# A helical minibinder against MoaE

The target, molybdenum cofactor biosynthesis protein MoaE from Methanomicrobia: MITKEDFSIDELVRKMKKPEMGAIVTFLGVVRGEGEIKGMNVEVYEKMAVDELEKLEREAREKFEVEAVEIVHREGSLKVGDNIVVILVGAKHRKEAFRACEYLIDELKERVPIWKKEV

The starting binder, 93 residues long: DDVEEEKRDLKFLIKFFAESLKRRERKVERSDNEAIKDLYEKIKKAFKQLVAQLSEEGLDEEEITELKENFDDILFNHYEFREMVKEEEEKER

Co-folded model of the target and the binder:
């Protein structure tokens, strides 16, 4: 999902939980402050980004023993400390959840047309 | 129409991917692992062919679908390549 609005990790985790899950792995990307950096402009080719995110979610379910995957990426003008992206992976066991989460982080960076520019 | 839109979308994705592929070139040049080098060259060759075919005029829906499938194969091989590089780096430490 691509959105300008902030997200709640608690709400996303609550919606994802199911009895068969023993682990939910969460990766949270945030705008890092360094030197004179005040924020980040995030541009997204939304049509293609949504399609690629959905494809990545399907791939993760096919490659790993995971029960659920959720990806929310923000777009627009963000400030230092703002959330940029969250990836949640729910699985029976933690090893597959971590592996799928790492896969999704790496593939998102390589394949999804999202541009980040520090300001 | 749908074919031209799909062609335009695919062109955009491969352009974005080209940057990802280029970022790995120097690592491969330094590697002594022939399996890593061979896979990277296979990816480059397939990608060059994909770019050339996508530049052709008069592609139909079936041809665009085949090119999308070829790109999926390239993405998978690139993932495998990156995993091999990670494993090699861990062994060196």
């Amino acid at each position: 999902m691509i959105t300008k609005e902030d997200f709640s990790i608690d709400e996303l985790v609550r919606k994802m939980k199911k009895p068969e899950m023993g682990a939910i792995v969460t990766f949270l990307g945030v705008v890092r402050g360094e030197g004179e950096i005040k924020g980040m402009n995030v541009e997204v080719y939304e049509k293609m980004a949504v399609d690629e995110l959905e494809k990545l979610e399907r791939e993760a379910r096919e490659k790993f023993e995971v029960e659920a995957v959720e990806i929310v990426h923000r777009e627009g003008s963000l400030k230092v400390g703002d959330n940029i992206v969250v990836i949640l992976v729910g699985a029976k066991h933690r090893k597959e959840a971590f592996r799928a989460c790492e896969y999704l982080i790496d593939e998102l960076k390589e394949r999804v047309p999202i541009w980040k520019k520090e300001v | 129409d749908d074919v031209e839109e799909e062609k335009r979308d695919l062109k955009f994705l491969i352009k974005f991917f080209a940057e990802s592929l280029k970022r790995r070139e120097r690592k491969v040049e330094r590697s002594d692992n022939e399996a890593i080098k061979d896979l990277y060259e296979k990816i480059k060759k397939a990608f060059k062919q994909l770019v050339a075919q996508l530049s052709e005029e008069g592609l139909d829906e079936e041809e665009i679908t085949e090119l999308k499938e070829n790109f999926d194969d390239i993405l998978f091989n690139h993932y495998e390549f990156r995993e091999m590089v990670k494993e090699e780096e861990e062994k060196e430490r």

Let's begin with the site. The target offers a charged helical stretch, Asp106 to Arg111, which runs through Val112 and Pro113 into a strand carrying Trp115. Nearby lie its Glu43, Tyr45 and Met48. The binder meets this surface with helices 1 and 3.

Every structure and verdict here is a model's prediction, and none comes from an experiment. We compare each variant with the parent, the best design up to that point.

## Helix 1 and its neighbours on helix 3

We start with F12Y/F76W, which is predicted to be harmless. Binder Phe12 rests on the target's Tyr45 and Pro113, whereas the tyrosine lies against Trp115, and the new tryptophan finds no lasting partner. The binder shifts, trading salt bridges to target Lys47 for packing on Tyr45. We keep the parent.

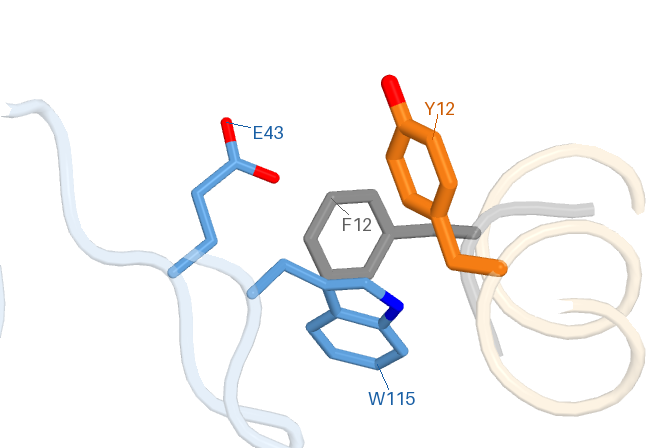
F12Y near target Glu43 and Trp115, with the old binder laid onto the new pose; in close-ups, old side chains are gray, new ones orange and target residues blue. Only one of the repeated predictions is pictured each time, with dashes for its possible hydrogen bonds; the text follows the consensus of the predictions, so the two can differ.

F17K is predicted to be harmful, and the model can no longer place the binder confidently. Binder Phe17 has no steady target contact, so no lost contact explains this. Perhaps the ring supports the binder's own fold.

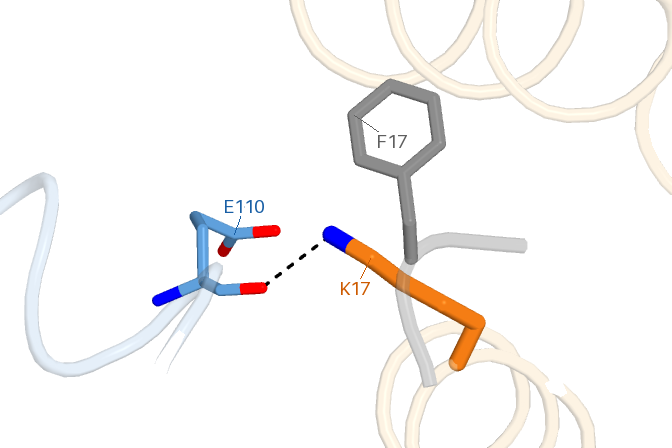
F17K, shown with target Glu110.

For L13M/R23E/Y79M/R82T, the prediction is harmful, with no reliable pose. The original binder residues all touch the target: Leu13 at Met48, Tyr79 at Tyr103 and Glu107, and the arginines through salt bridges to Glu110 and Glu107. Removing positive charge beside these acids may hurt, but we cannot separate the edits.

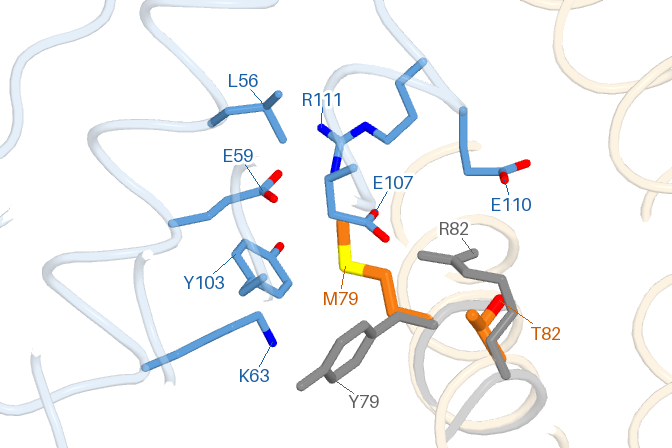
Y79M and R82T laid onto the parent's pose, near target Tyr103, Glu107, Glu110 and Arg111.

E5D is predicted to be harmless. The shorter acid loses the salt bridge from binder Glu5 to target Lys47, which suggests that this bridge contributes little. The parent stays.

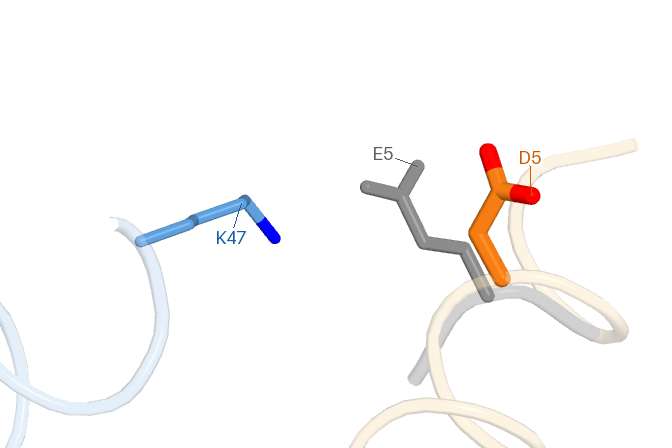
E5D beside target Lys47.

Next comes F16W/F17W/L75A/R82V, predicted to be harmful and left without a convincing pose. In the parent, binder Phe16 nestles against the target from Glu110 to Pro113, and tryptophan may be too large there. But the variant also enlarges Phe17 and trims Leu75 and Arg82, which touch the target's helix.

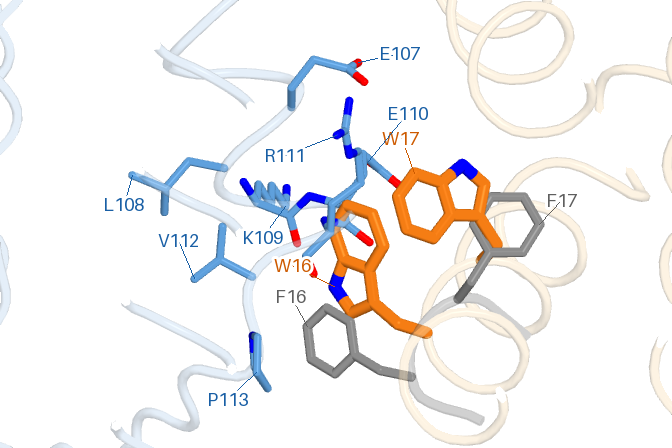
F16W and F17W laid onto the parent's pose, beside target residues Glu107 to Pro113.

## The target's charged helix

R24K/R82Y is predicted to be very helpful. On helix 1, Lys24 gives up the arginine's salt bridge to target Glu110. On helix 3, Tyr82 replaces a salt bridge to target Glu107 with a hydrogen bond, and packs against Glu107, Glu110 and Arg111. Charged side chains have hydrocarbon stems, which a ring can cover while its hydroxyl meets a polar tip.

The pose also moves, bringing binder Phe12 onto target Glu43 and Val44 and breaking the Lys47 bridges. Tyrosine is an attractive explanation, though neither edit is tested alone. This becomes the parent.

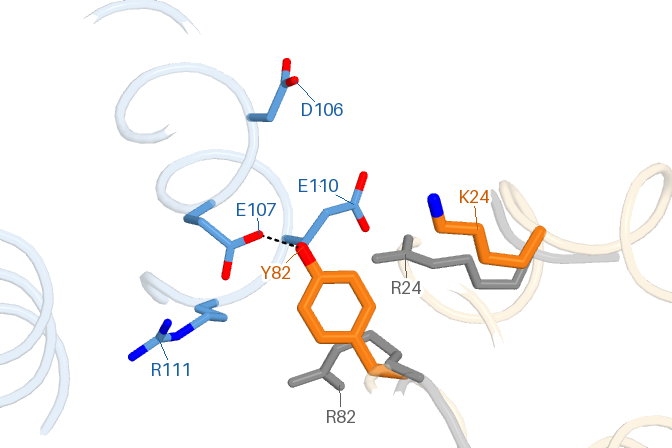
R82Y and R24K near target Glu107, Glu110 and Arg111, with the old binder laid onto the new pose.

Y79F/K86Y is predicted to be harmful. Binder residue 79 goes from grazing the target to packing on its Glu52 and Arg111, and Tyr86 packs on its Tyr103. However, the salt bridge from binder Lys86 to target Glu107 goes, as does Phe12's packing on Glu43 and Val44. The new contacts apparently fail to compensate.

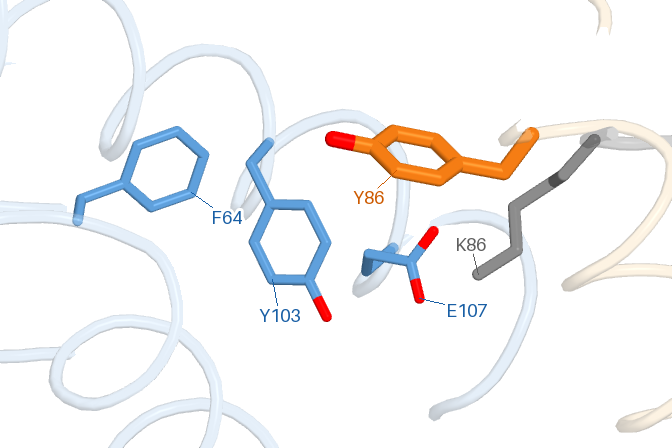
K86Y with target Phe64, Tyr103 and Glu107.

## Helix 1 against the target's strands

The combination D1S/F12V/D32N/E83K is predicted to be helpful. Of these positions, only 12 touches the target steadily. Valine keeps the phenylalanine's contacts with Glu43 and Val44 but releases Tyr45, Pro113 and Trp115. Meanwhile, binder Lys15 and Lys24 form salt bridges to target Glu43 and Glu110, respectively.

A smaller side chain may let the helix settle differently, or removing acids may suit this acidic site. We carry all four edits forward.

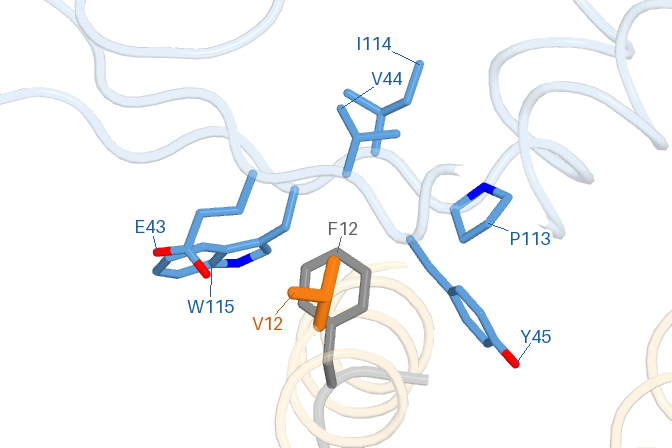
F12V among target Glu43, Val44, Tyr45, Pro113 and Trp115.

With E19D/D60S, we get a harmful prediction. Aspartate keeps binder Glu19's hydrogen bond to target Trp115 but loses its packing on the ring. Position 60, in a loop, has no steady target contact before or after, so the cost could lie in the lost packing or within the binder.

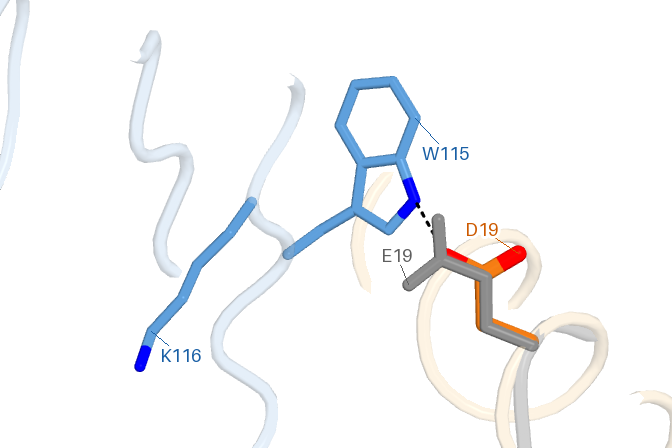
E19D beside target Trp115 and Lys116.

V12I/E19D/R30K/K68L is also predicted to be harmful. Binder Ile12 adds a contact with target Tyr45, Asp19 again keeps only the hydrogen bond, and Leu68 loses the lysine's glancing touch on Tyr45. Position 30 stays out of contact. These small changes identify no clear cause.

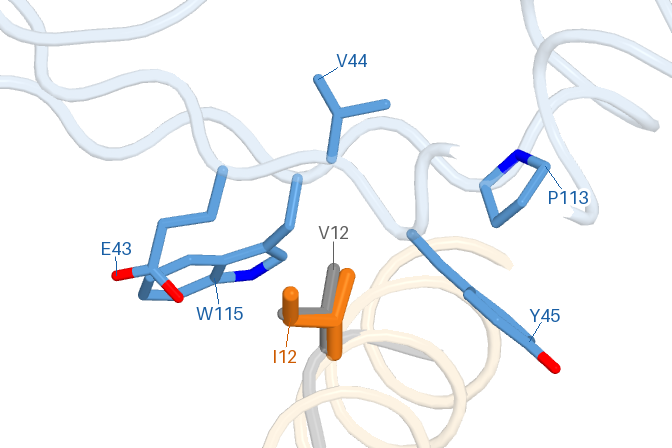
V12I with target Glu43, Val44 and Tyr45.

V12Q/K15V/E19K/S20E is predicted to be very harmful, and no dependable pose emerges. Valine cannot reproduce binder Lys15's salt bridge to target Glu43, position 12 turns polar, and the side chain bonded to target Trp115 reverses charge. The new Glu20 also puts an acid near target Glu110. Any of these could contribute.

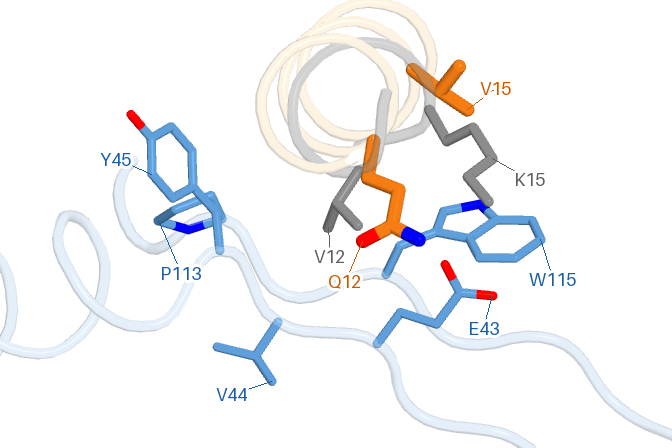
V12Q and K15V laid onto the parent's pose, near target Glu43, Val44 and Trp115.

## The surface around Tyr45, Met48 and Pro113

L13V, on its own, is predicted to be very harmful. Binder Leu13 spans the target's Tyr45, Met48 and Pro113, but valine falls short of Met48. Although binder Phe17 picks up that methionine, Lys24 loses its salt bridge to target Glu110 and Tyr79 its hydrogen bond to target Glu107. Leucine's reach seems to help seat both helices, and valine is also a poorer helix former.

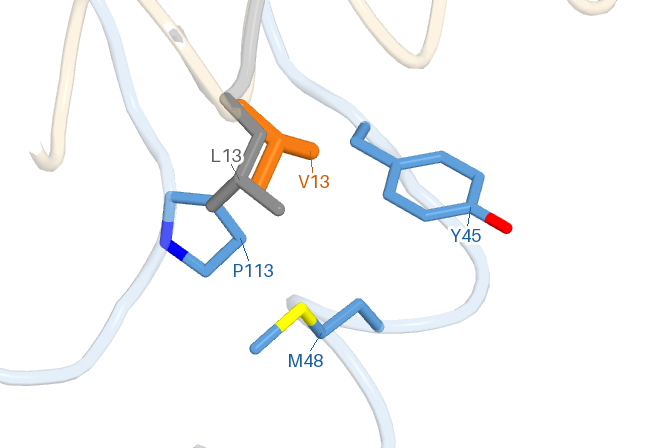
L13V against target Tyr45, Met48 and Pro113.

For L13H/F16Y/E19F/K68H, the forecast is very harmful, with the binder's placement uncertain. The binder's Leu13 and Phe16, which both pack on target Pro113, become more polar, and phenylalanine cannot make Glu19's hydrogen bond to target Trp115. Position 68 only brushes the target in the parent. Disrupted hydrophobic packing is a plausible reading.

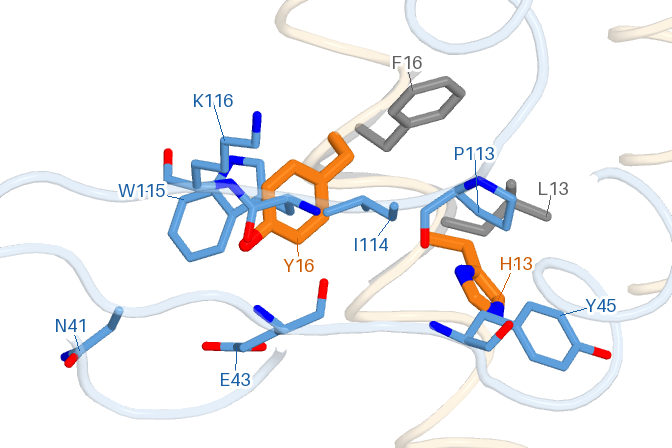
F16Y and L13H laid onto the parent's pose, near target Tyr45, Pro113 and Trp115.

L13V/K24H/I64L/Y79A is predicted to be very harmful too. Binder Val13 again misses target Met48. His24 makes a hydrogen bond to target Glu110 in place of a salt bridge, Ala79 loses the tyrosine's hold on target Glu107 and Arg111, and position 64 stays clear. Since L13V is so costly alone, we learn little about the others.

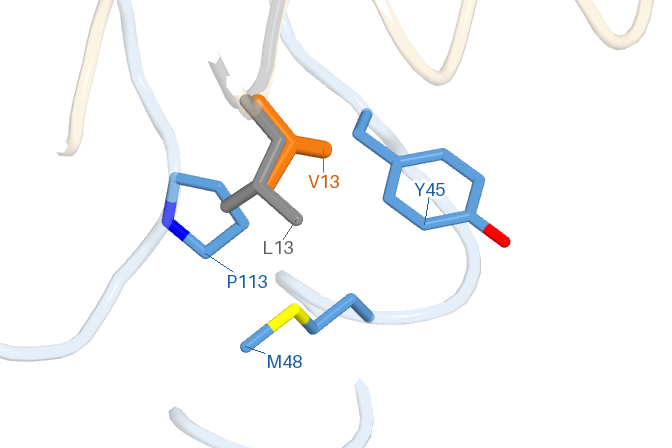
L13V in this combination, with target Tyr45, Met48 and Pro113.

## Around Glu110 and along the rim

F16Y/K68R/H78N/Y82D is predicted to be very harmful. Binder Tyr16 gains hydrogen bonds to the target backbone at Glu110 and Arg111, and Arg68 bonds to target Tyr45. Yet helix 3 lets go elsewhere: Asn78 and Asp82 make no steady contact, and Tyr79 leaves target Glu107 and Arg111. Putting an acid where Tyr82 lay against glutamates is a likely contributor.

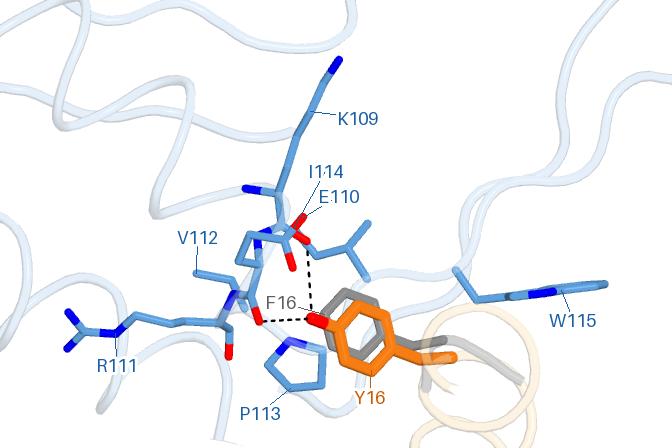
F16Y beside target Glu110, Arg111, Val112 and Pro113.

The single edit H78S is predicted to be helpful. Binder His78 only skims target Glu110, while serine hydrogen-bonds to it, probably because a small hydroxyl fits where the ring is awkward. Binder Phe16 moves from target Lys109 to Ile114, Arg23 loses a salt bridge to Glu110, and Glu19 eases off Trp115. This is our new parent.

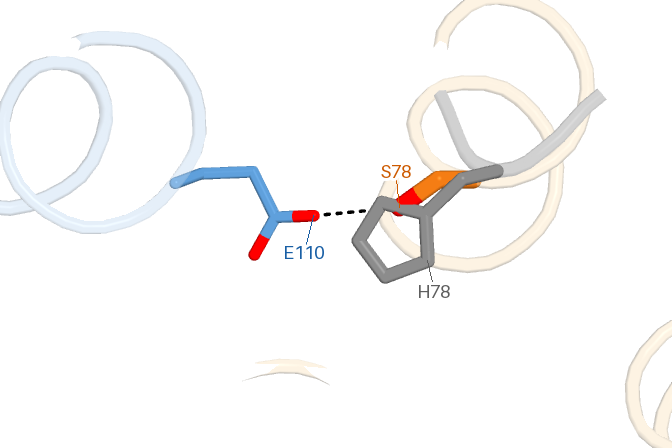
H78S beside target Glu110.

L13A/S78A is predicted to be very harmful. Binder Ala13 keeps target Tyr45 but loses Met48, and Ala78 has no hydroxyl for target Glu110. Binder Tyr79's hydrogen bond to Glu107 disappears as well. Both edits remove features that the single edits point to, though we cannot divide the cost.

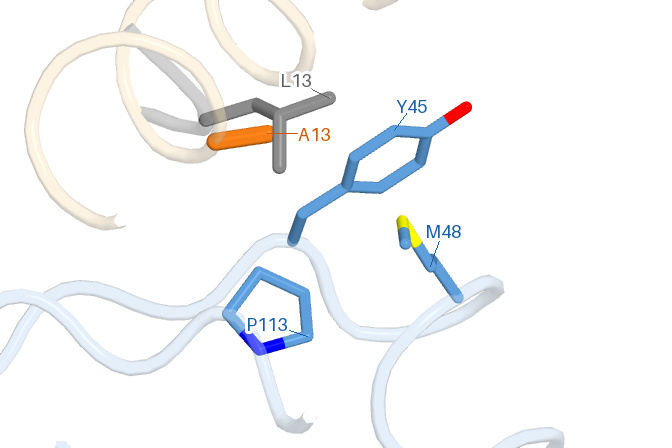
L13A with target Tyr45, Met48 and Pro113.

E19D/K68L is predicted to be harmless. In this parent, binder Glu19 has only a faint contact with target Trp115, and aspartate makes a hydrogen bond to it. Position 68 grazes target Tyr45 either way, and binder Phe16 slips off Ile114. Aspartate at 19 is therefore tolerated in this setting, and we keep the parent.

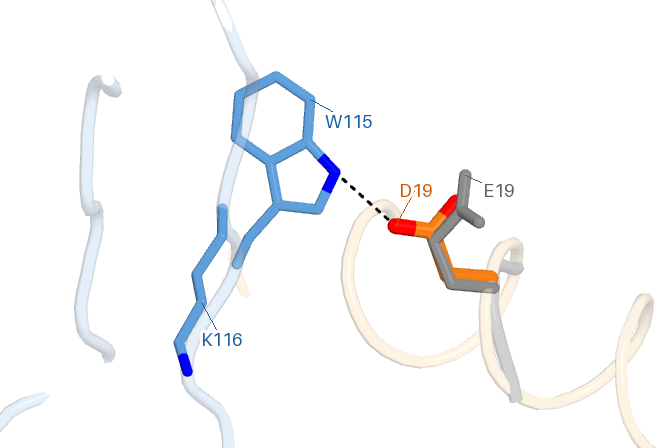
E19D in this parent, with target Trp115 and Lys116.

## What MoaE wants from a binder

The best design carries D1S/F12V/R24K/D32N/H78S/R82Y/E83K: SDVEEEKRDLKVLIKFFAESLKRKERKVERSNNEAIKDLYEKIKKAFKQLVAQLSEEGLDEEEITELKENFDDILFNSYEFYKMVKEEEEKER

Its interface is modelled with confidence, and it is predicted to be a large improvement on the start.

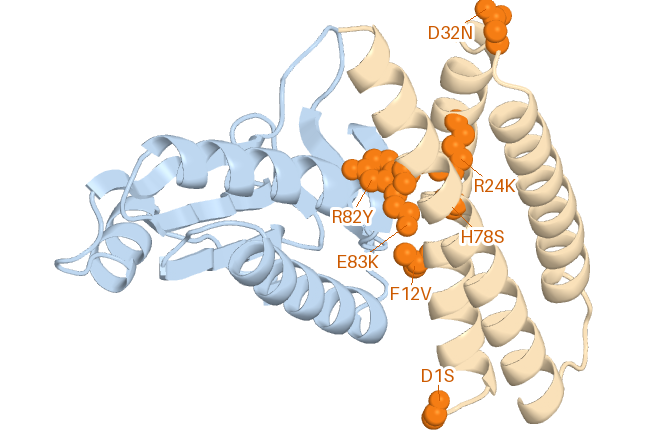
The final complex, with the target pale blue, the binder pale orange and side chains that differ from the start as orange spheres.

On helix 1, the predictions favor a hydrophobic core edged with positive charge. Leucine at 13, long enough to reach from target Tyr45 to Met48, has the clearest support. Beside it, Val12 covers target Glu43 to Tyr45, Phe16 covers Val112 to Ile114, and Lys15 and Lys24 pair with Glu43 and Glu110.

On helix 3, they favor hydroxyl groups facing the target's acids: a small serine at 78 for Glu110, and tyrosines at 79 and 82 that bond to Glu107 while packing along the target's helix. Binder Leu75 adds cover on Met48. The evidence for the tyrosines comes only from combined edits.

The predictions argue against shortening Leu13 and, in the starting design, against lysine at 17. More tentatively, they discourage replacing Phe16 or placing acids opposite Glu107 and Glu110. Extra contacts alone are a poor guide, since several variants gain some and still fare worse.